# Reading a nanobody interface on a Fido domain protein

The target is a Fido domain-containing protein from the Microgenomates group: MNDIQFLSIEEVVIIHEKMIAIGGGASDILNIDLLHASVERPRAMFGGTYVYISIFDMAAALIQSLVKNHPFLDGNKRTAFFSGMRFLEINGHQLSANREEIVTFIVSIDQDNLSIEKISQWLSQRAHKQA

The starting binder is a nanobody of 118 residues: QVQLQESGGGLVQAGGSLRLSCAGSGRTSSIDVVAWFRQAPGKEREFVSSIKFSDGLIVYRDSVKGRFTIARDNAANAVYLQMNSLKPEDTAVYYCAASDRLYDRSYWGQGTQVTVSS

Folding the sequences together gives this model.
């Protein structure tokens, strides 16, 4: 994929504001530098090549980073999942999962320290190309 | 539930020091982040400093870096904010907040007043 679309930090902040508005909690940011680093992680390159090879690896890096780095006071897990879903969507893939699957998955990223590979696999198994 | 109690605020002259304490009680085992915020009259609440327990990550707002130090005391179940070289612009109510890793929510203390006179 040569024309990958990435989320901006502003888009992730908007997603966070929506998650707080829907589910409650404080909207405060704890670490703006870690937020920026988390949002930029999918773009990481070495020697002119993306470090994260597939769209699903890139989405996994975004999700894992937002969960693990904890850049917001509240709403990190929901922001991570919906940012990953939005990233896949703007790159032509629609994610299909029920709420219980989603909650179990995002909790396990933190509690079970899921690898990029396992997160990517979970996403790819539930994604389909948009017509 | 988690309860947080701030203490250590007061009146101090510019250049002076204060040490704030955030003592936690209740079900604190799932708390991973404690942060200090402050709010001056007529202004929005702003981040000051945070500590993440799981990896020791410490963050400071740029304007307090080098003057303020955050630290955890596990034995006392408390977090401290050492505030040195205080300036009149540091005058605010200081709040501690604790982020619960399991329930994606936070708890707040009632605040402690810090007043820095010139």
């Amino acid at each position: 994929m040569n024309d990958i679309q990435f989320l901006s930090i502003e888009e992730v902040v908007i997603i966070h504001e929506k998650m707080i508005a829907i589910g409650g909690g404080a909207s405060d940011i704890l670490n703006i530098d870690l937020l920026h680093a988390s949002v930029e992680r999918p773009r990481a390159m070495f020697g002119g090549t993306y470090v994260y090879i597939s769209i699903f690896d890139m989405a996994a890096a975004l999700i894992q980073s937002l969960v693990k780095n904890h850049p917001f006071l509240d709403g990190n897990k929901r922001t991570a999942f919906f940012s990953g879903m939005r990233f896949l969507e703007i790159n032509g893939h629609q994610l299909s999962a029920n709420r219980e699957e989603i909650v179990t998955f995002i909790v396990s990223i933190d509690q079970d320290n899921l690898s990029i590979e396992k997160i990517s696999q979970w996403l790819s198994q539930r994604a389909h190309k948009q017509a | 539930q988690v309860q947080l109690q701030e203490s250590g605020g007061g009146l101090v002259q510019a250049g002076g020091s204060l040490r704030l304490s955030c003592a936690g009680s209740g079900r604190t085992s799932s708390i991973d982040v404690v942060a200090w915020f402050r709010q001056a009259p007529g202004k929005e609440r702003e981040f000051v400093s945070s500590i993440k327990f799981s990896d020791g990550l410490i963050v400071y707002r740029d304007s307090v870096k080098g003057r303020f130090t955050i630290a955890r005391d596990n034995a006392a179940n408390a977090v401290y904010l050492q505030m040195n070289s205080l300036k009149p612009e540091d005058t605010a109510v200081y709040y501690c907040a604790a982020s619960d890793r399991l329930y994606d929510r936070s708890y707040w203390g009632q605040g402690t007043q810090v007043t820095v006179s010139s």

The site combines target loops, carrying Asp28, Leu30, His70 and Leu73 to Gly75, with helical residues including Lys68, Asn69, Asn76, Lys77 and Asp110. The nanobody's framework faces target Asp28, Leu30 and Leu73, while its CDR3 loop reaches from Leu73 to Asp110. Numbering is sequential along each chain and follows no antibody scheme.

All structures and changes in binding here come from computation, not measurement. Each mutant is compared with its parent, the best design so far.

## p.Ser99Ala + p.Tyr103Leu

What happens when CDR3 gives up a hydroxyl at 99 and an aromatic ring at 103?

Result: The modelled interface improves, and this mutant becomes the parent. Ser99 hydrogen-bonds to target His70 and the Leu73 backbone, whereas alanine only grazes them. Neither residue at 103 holds a steady target contact, so the contacts do not explain the gain.

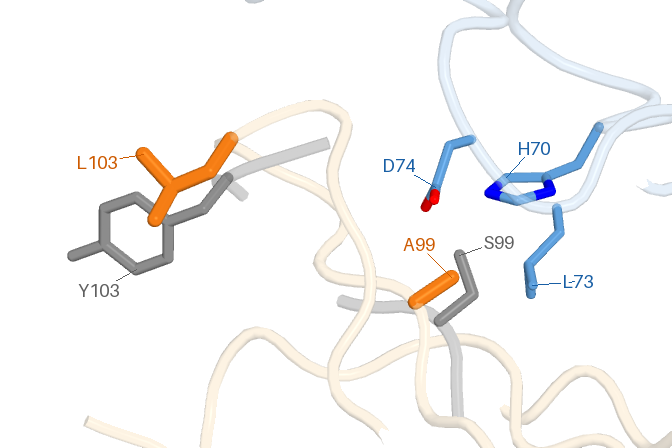
p.Ser99Ala + p.Tyr103Leu, with old side chains in gray, new ones in orange, and target His70, Leu73 and Asp74 in blue. Each close-up shows one of several predicted models, with close polar atoms joined by dashes; the text goes by what most predictions agree on, which may be fewer bonds.

## p.Ala99Ser

Does it matter if serine returns while Leu103 stays?

Result: Predicted binding is about unchanged, and the parent keeps Ala99. Serine recovers its hydrogen bonds to target His70 and Leu73 without a net benefit. This suggests that p.Tyr103Leu supplies the earlier gain.

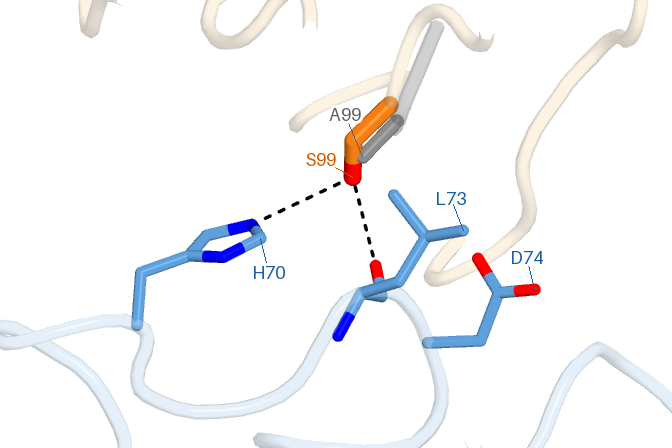
p.Ala99Ser beside target His70, Leu73 and Asp74.

## p.Leu102Met + p.Ser106Thr

How does CDR3 take a flexible methionine and a branched threonine?

Result: The mutant scores far below the parent and is dropped. In the parent, Leu102 rests against target Gln111, while Ser106 touches target Leu73 and hydrogen-bonds to Asp74. The mutant cannot be placed reliably. Threonine's extra methyl may crowd the target loop, but either mutation could be responsible.

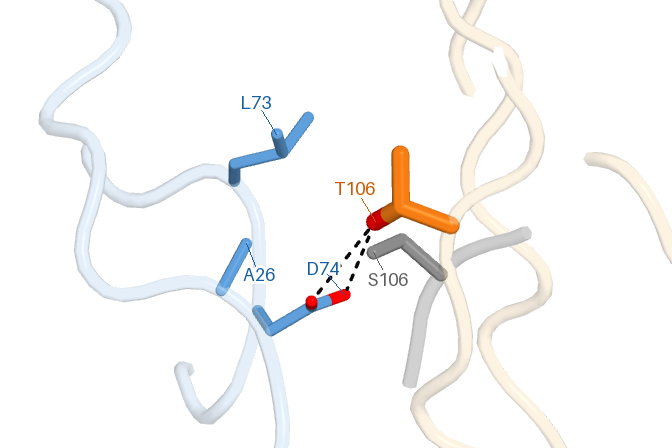
p.Ser106Thr with target Ala26, Leu73 and Asp74.

## p.Val59Leu + p.Asp104Ser

What follows from enlarging a CDR2 side chain and removing a CDR3 charge?

Result: The pair is predicted to weaken binding greatly, so the parent stays. Its Val59 contacts target Asn31, and its Asp104 hydrogen-bonds to the target backbone from Gly75 to Arg78 and forms a salt bridge with Arg78. A carboxylate suits a run of backbone amides, and serine probably cannot replace it. With paired mutations and no dependable pose, that remains an inference.

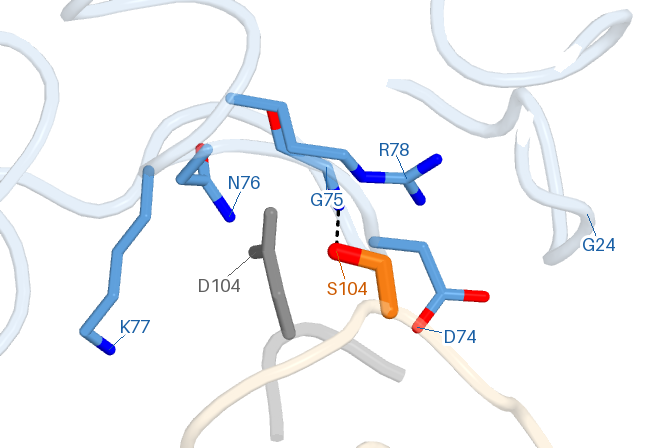
p.Asp104Ser at the target stretch from Asp74 to Arg78.

## p.Ser106Gly

What if CDR3 position 106 has no side chain at all?

Result: This mutant is predicted to bind more tightly and becomes the parent. Glycine keeps the backbone hydrogen bond to target Asp74 but loses serine's side-chain bond to it and the packing against Leu73.

Elsewhere, binder Arg101 gains a hydrogen bond to the target Lys68 backbone, and binder Asp104 settles against Asn76. Binder Val33, Phe37 and Val59 lose packing against target His70, Leu73 and Asn31, respectively. Glycine may let the nanobody shift in favor of its CDR3 contacts.

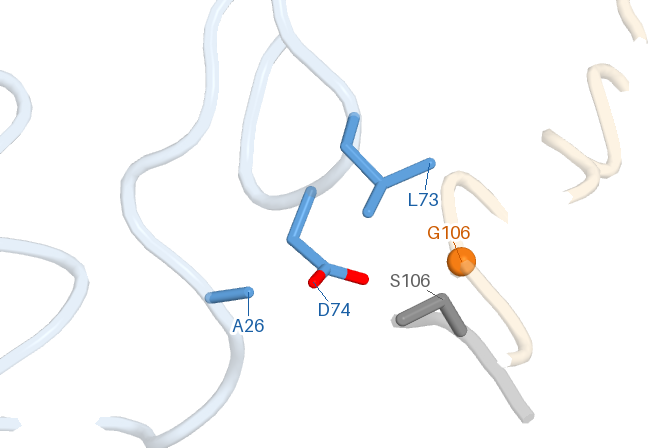
p.Ser106Gly near target Ala26, Leu73 and Asp74.

## p.Val33Ile + p.Ala99Tyr

How does the interface respond to added bulk in CDR1 and CDR3?

Result: The modelled interface deteriorates sharply, and neither mutation is kept. Val33 lies against target Leu30, and Ala99 brushes target Leu30, His70 and Leu73. Such light contact need not mean room for a ring. Crowding is plausible, though the mutant has no trustworthy pose to confirm it.

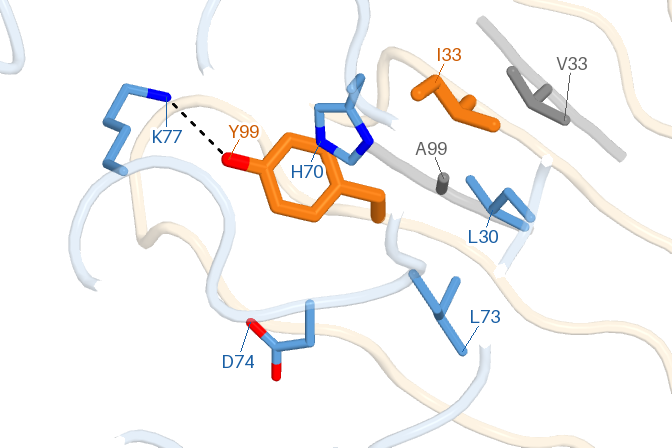
p.Val33Ile + p.Ala99Tyr among target Leu30, His70, Leu73, Asp74 and Lys77.

## p.Arg101Leu

Arg101 in CDR3 lies near both a positive and a negative target residue, so what does a neutral leucine do?

Result: It is predicted to weaken binding severely and is set aside. Arginine forms a salt bridge with target Asp110, hydrogen-bonds to the Lys68 backbone, and bonds to Lys77 through its own backbone. Leucine yields no reliable pose. Losing the polar side-chain contacts probably outweighs any relief from repulsion by Lys68.

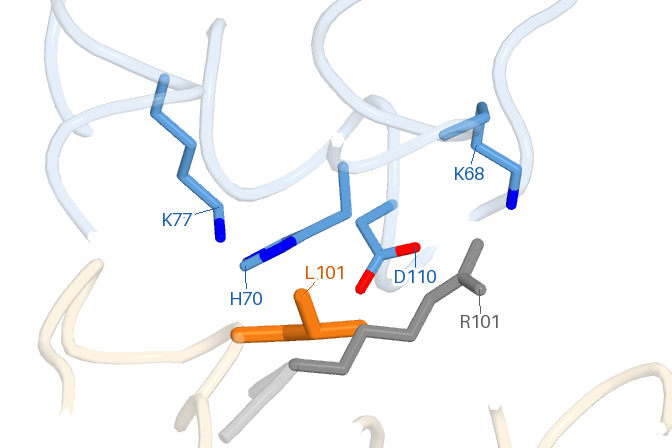
p.Arg101Leu with target Lys68, His70, Lys77 and Asp110.

## p.Leu102Arg + p.Asp104Glu

What comes of a positive charge at 102 and a longer acid at 104?

Result: Predicted binding is much weaker, and the parent stands. Leu102 only skims target Lys77 and Gln111, while Asp104 fits against target Gly75 to Lys77, hydrogen-bonding to Asn76 and Lys77. Glutamate may overreach this niche, but the mutant's placement is uncertain and arginine could also be at fault.

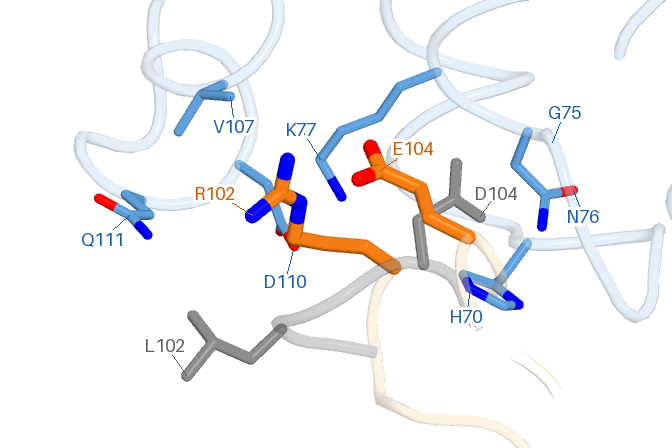
p.Leu102Arg + p.Asp104Glu laid onto the parent's pose, with target Gly75, Asn76, Lys77 and Gln111.

## p.Ala99Val + p.Leu102Trp

What do larger hydrophobic residues bring to two lightly engaged CDR3 positions?

Result: The mutant scores far below the parent and is discarded. Ala99 sits at the edge of contact with target Leu30, His70 and Leu73, as Leu102 does with target Lys77 and Gln111. No convincing complex emerges after the swap, perhaps because one or both replacements are too bulky.

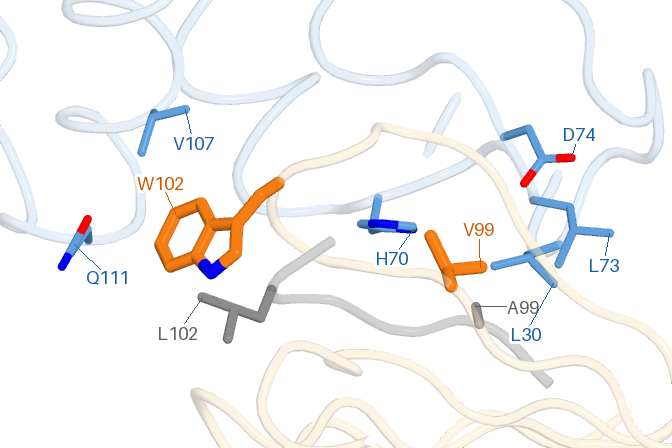
p.Ala99Val + p.Leu102Trp near target Leu30, His70, Leu73 and Gln111.

## p.Ala97Ser

What difference does a hydroxyl make at the base of CDR3?

Result: The modelled interface deteriorates greatly, so Ala97 stays. Its methyl group sits against target Leu73, while the serine mutant finds no settled pose. A likely reason is the cost of taking a hydroxyl out of water and placing it beside a hydrocarbon.

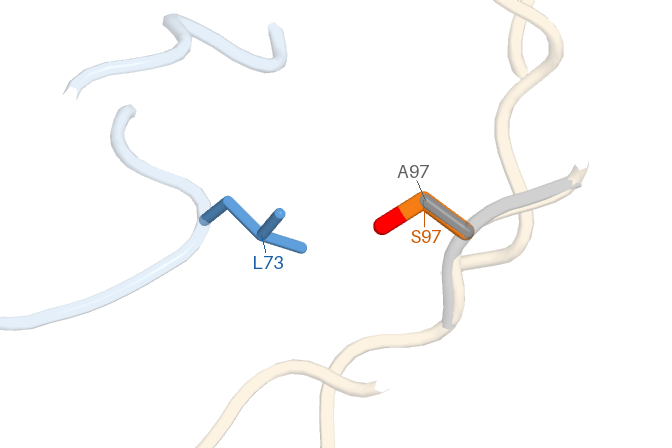
p.Ala97Ser laid onto the parent's pose, beside target Leu73.

## p.Asp100Val + p.Arg101Lys

How does CDR3 fare when it loses an acid and trades one base for another?

Result: The mutant is predicted to bind far more weakly and is not kept. Asp100 hardly reaches target His70, whereas Arg101 engages target Lys68, Lys77 and Asp110. The mutant's contacts cannot be assigned with confidence, and this pair alone cannot separate the two effects.

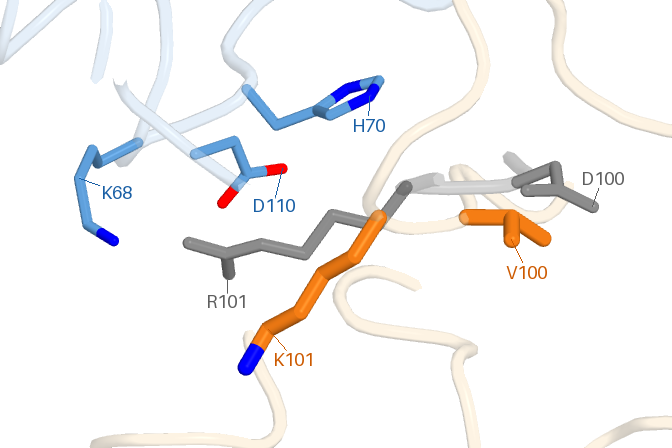
p.Asp100Val + p.Arg101Lys with target Lys68, His70 and Asp110.

## p.Leu102Phe

What does an aromatic ring at 102 do on its own?

Result: It scores far below the parent, which keeps leucine. Leu102's faint contacts with target Lys77 and Gln111 do not explain such a loss, and the mutant lacks a dependable pose. Leucine's shape may matter to the loop itself.

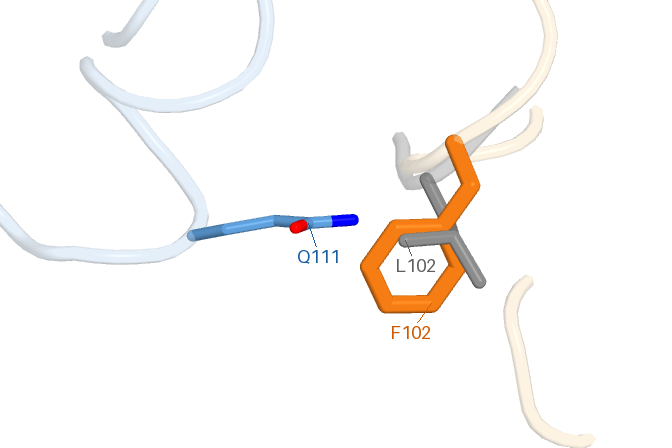
p.Leu102Phe next to target Gln111.

## p.Arg101Gln

How does a polar but uncharged residue serve at 101?

Result: Glutamine is predicted to weaken binding sharply, and arginine stays. No reliable complex is found. Glutamine can donate hydrogen bonds, but it cannot form the salt bridge to target Asp110 and may be too short to reach the Lys68 backbone.

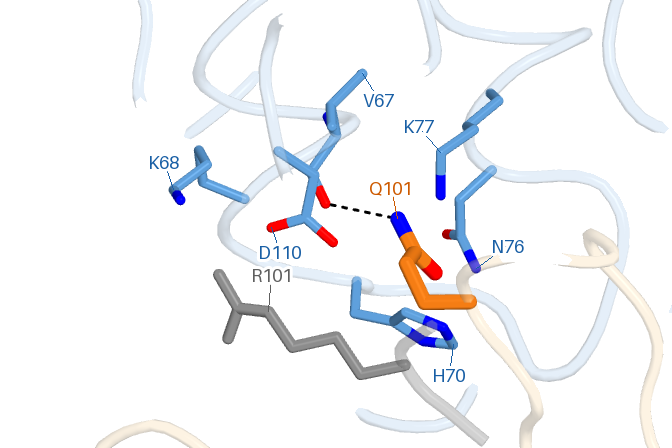
p.Arg101Gln among target Lys68, His70, Lys77 and Asp110.

## p.Lys52Arg + p.Ile58Thr

What happens when CDR2 receives a longer base and a small polar residue?

Result: The mutant scores above the parent and replaces it. Lys52 only brushes target Lys68 and Asn69, whereas Arg52 hydrogen-bonds to the Asn69 backbone. Position 58 has no lasting target contact before or after. The new bond is a plausible contributor, but neither mutation is tested alone.

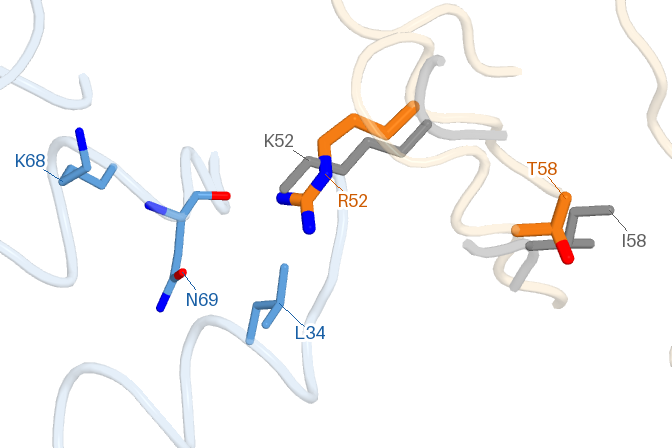
p.Lys52Arg + p.Ile58Thr with target Leu34, Lys68 and Asn69.

## p.Asp100Tyr

What if a large aromatic residue replaces the acid at CDR3 position 100?

Result: The modelled interface deteriorates severely, and Asp100 is retained. Its marginal contact with target His70 does not account for this, and the mutant cannot be positioned with confidence. Aspartate may help hold CDR3 in shape.

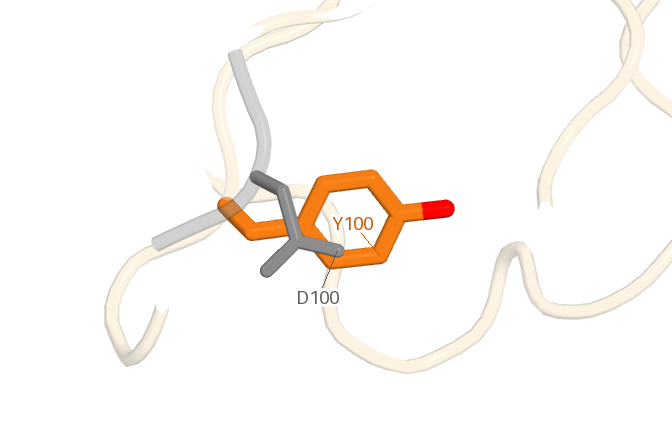
p.Asp100Tyr, with no target residue close enough to be drawn.

## p.Arg101Lys

With Asp100 left in place, how does lysine compare with arginine?

Result: The lysine mutant is predicted to bind much more weakly, so the parent stays. Lys101 keeps the salt bridge to target Asp110 and the backbone bond to Lys77, and it packs against His70 and Asp110. It no longer sits close to the charge of target Lys68, but it loses the hydrogen bond to that residue's backbone. Charge alone seems insufficient: arginine's broad guanidinium group can probably span partners that lysine's amine cannot.

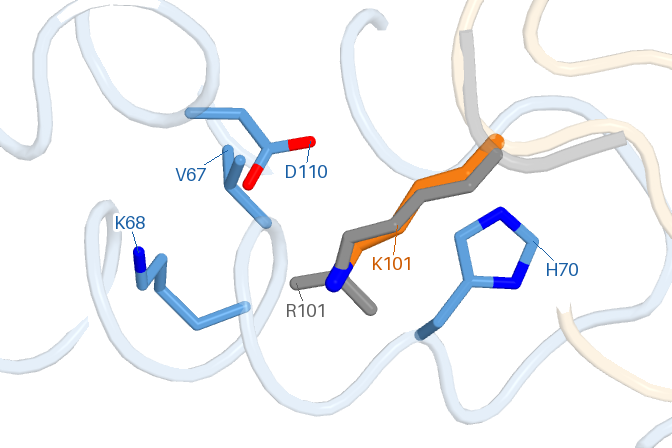
p.Arg101Lys beside target Val67, Lys68, His70 and Asp110.

## p.Ala99Ser

What does serine at 99 do in a parent that now carries Gly106, Arg52 and Thr58?

Result: It is predicted to strengthen binding and is carried forward. Alanine's glancing contacts give way to hydrogen bonds with target His70 and the Leu73 backbone. The same bonds bring no net gain in the earlier parent, so the intervening mutations may position them more favorably.

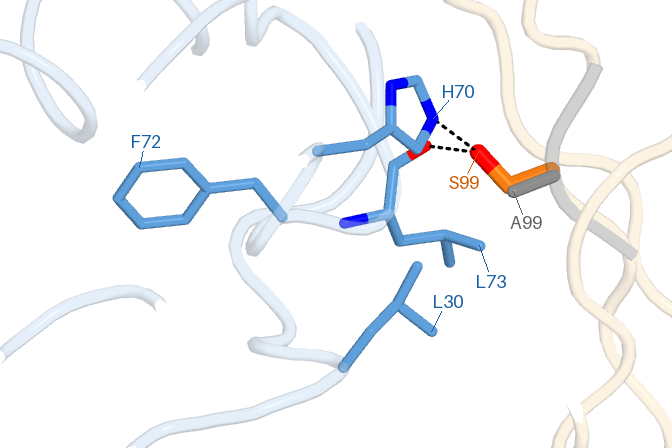
p.Ala99Ser with target Leu30, His70, Phe72 and Leu73.

## p.Arg101Leu

What does leucine at 101 do in a parent that now carries Ser99?

Result: The mutant scores far below the parent and is dropped, again without a reliable pose. Arg101 here packs against target Lys68 and Asp110 as well as bonding to them. Leucine might supply some packing, but its side chain offers neither a salt bridge nor a hydrogen bond.

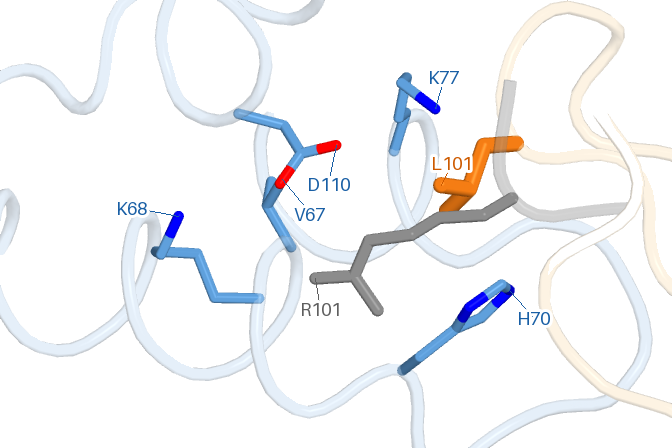
p.Arg101Leu near target Val67, Lys68, His70, Lys77 and Asp110.

## The final design

The best design carries p.Lys52Arg + p.Ile58Thr + p.Tyr103Leu + p.Ser106Gly, with position 99 back at its original serine. It scores far above the start, and its interface is predicted with confidence.

Its sequence is: QVQLQESGGGLVQAGGSLRLSCAGSGRTSSIDVVAWFRQAPGKEREFVSSIRFSDGLTVYRDSVKGRFTIARDNAANAVYLQMNSLKPEDTAVYYCAASDRLLDRGYWGQGTQVTVSS

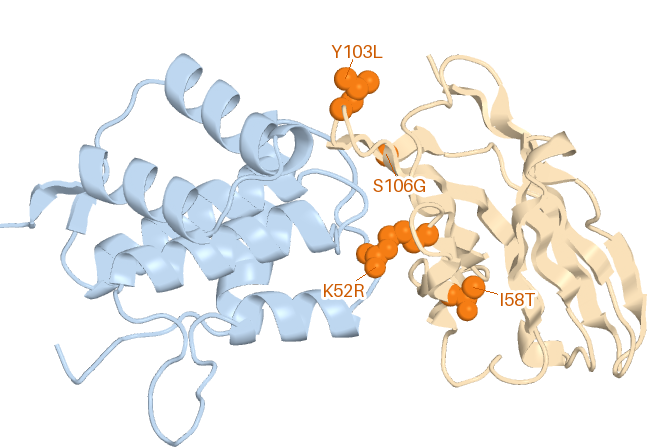
The final complex, with the target in pale blue, the binder in pale orange, and side chains that differ from the start as orange spheres.

## What this target wants from a binder

The predictions favor a CDR3 that bonds to the target's backbone. Arginine at 101 has the strongest support, linking the target Lys68 backbone with Asp110, and leucine, glutamine and lysine all fall far short. Aspartate at 104 fits the target backbone from Gly75 to Lys77, although it is only mutated in pairs. Position 99 favors a small residue, with serine preferred in the final setting, and glycine suits 106, where the backbone bonds to target Asp74.

The modelled complex also covers the target's exposed leucines with nonpolar residues: binder Val33, Phe37 and Phe47 meet Leu30, while binder Ala97 and Trp108 meet Leu73. Framework Arg45 pairs with target Asp28, though no framework contact is tested by mutation. Binder Arg52, favored together with Thr58, reaches the target Asn69 backbone, and binder Leu103 appears to help without steady contact.

The predictions argue against a hydroxyl at 97, aromatic rings at 100 and 102, and, less certainly, bulk at 99. A residue that scarcely meets this target is not necessarily free to change.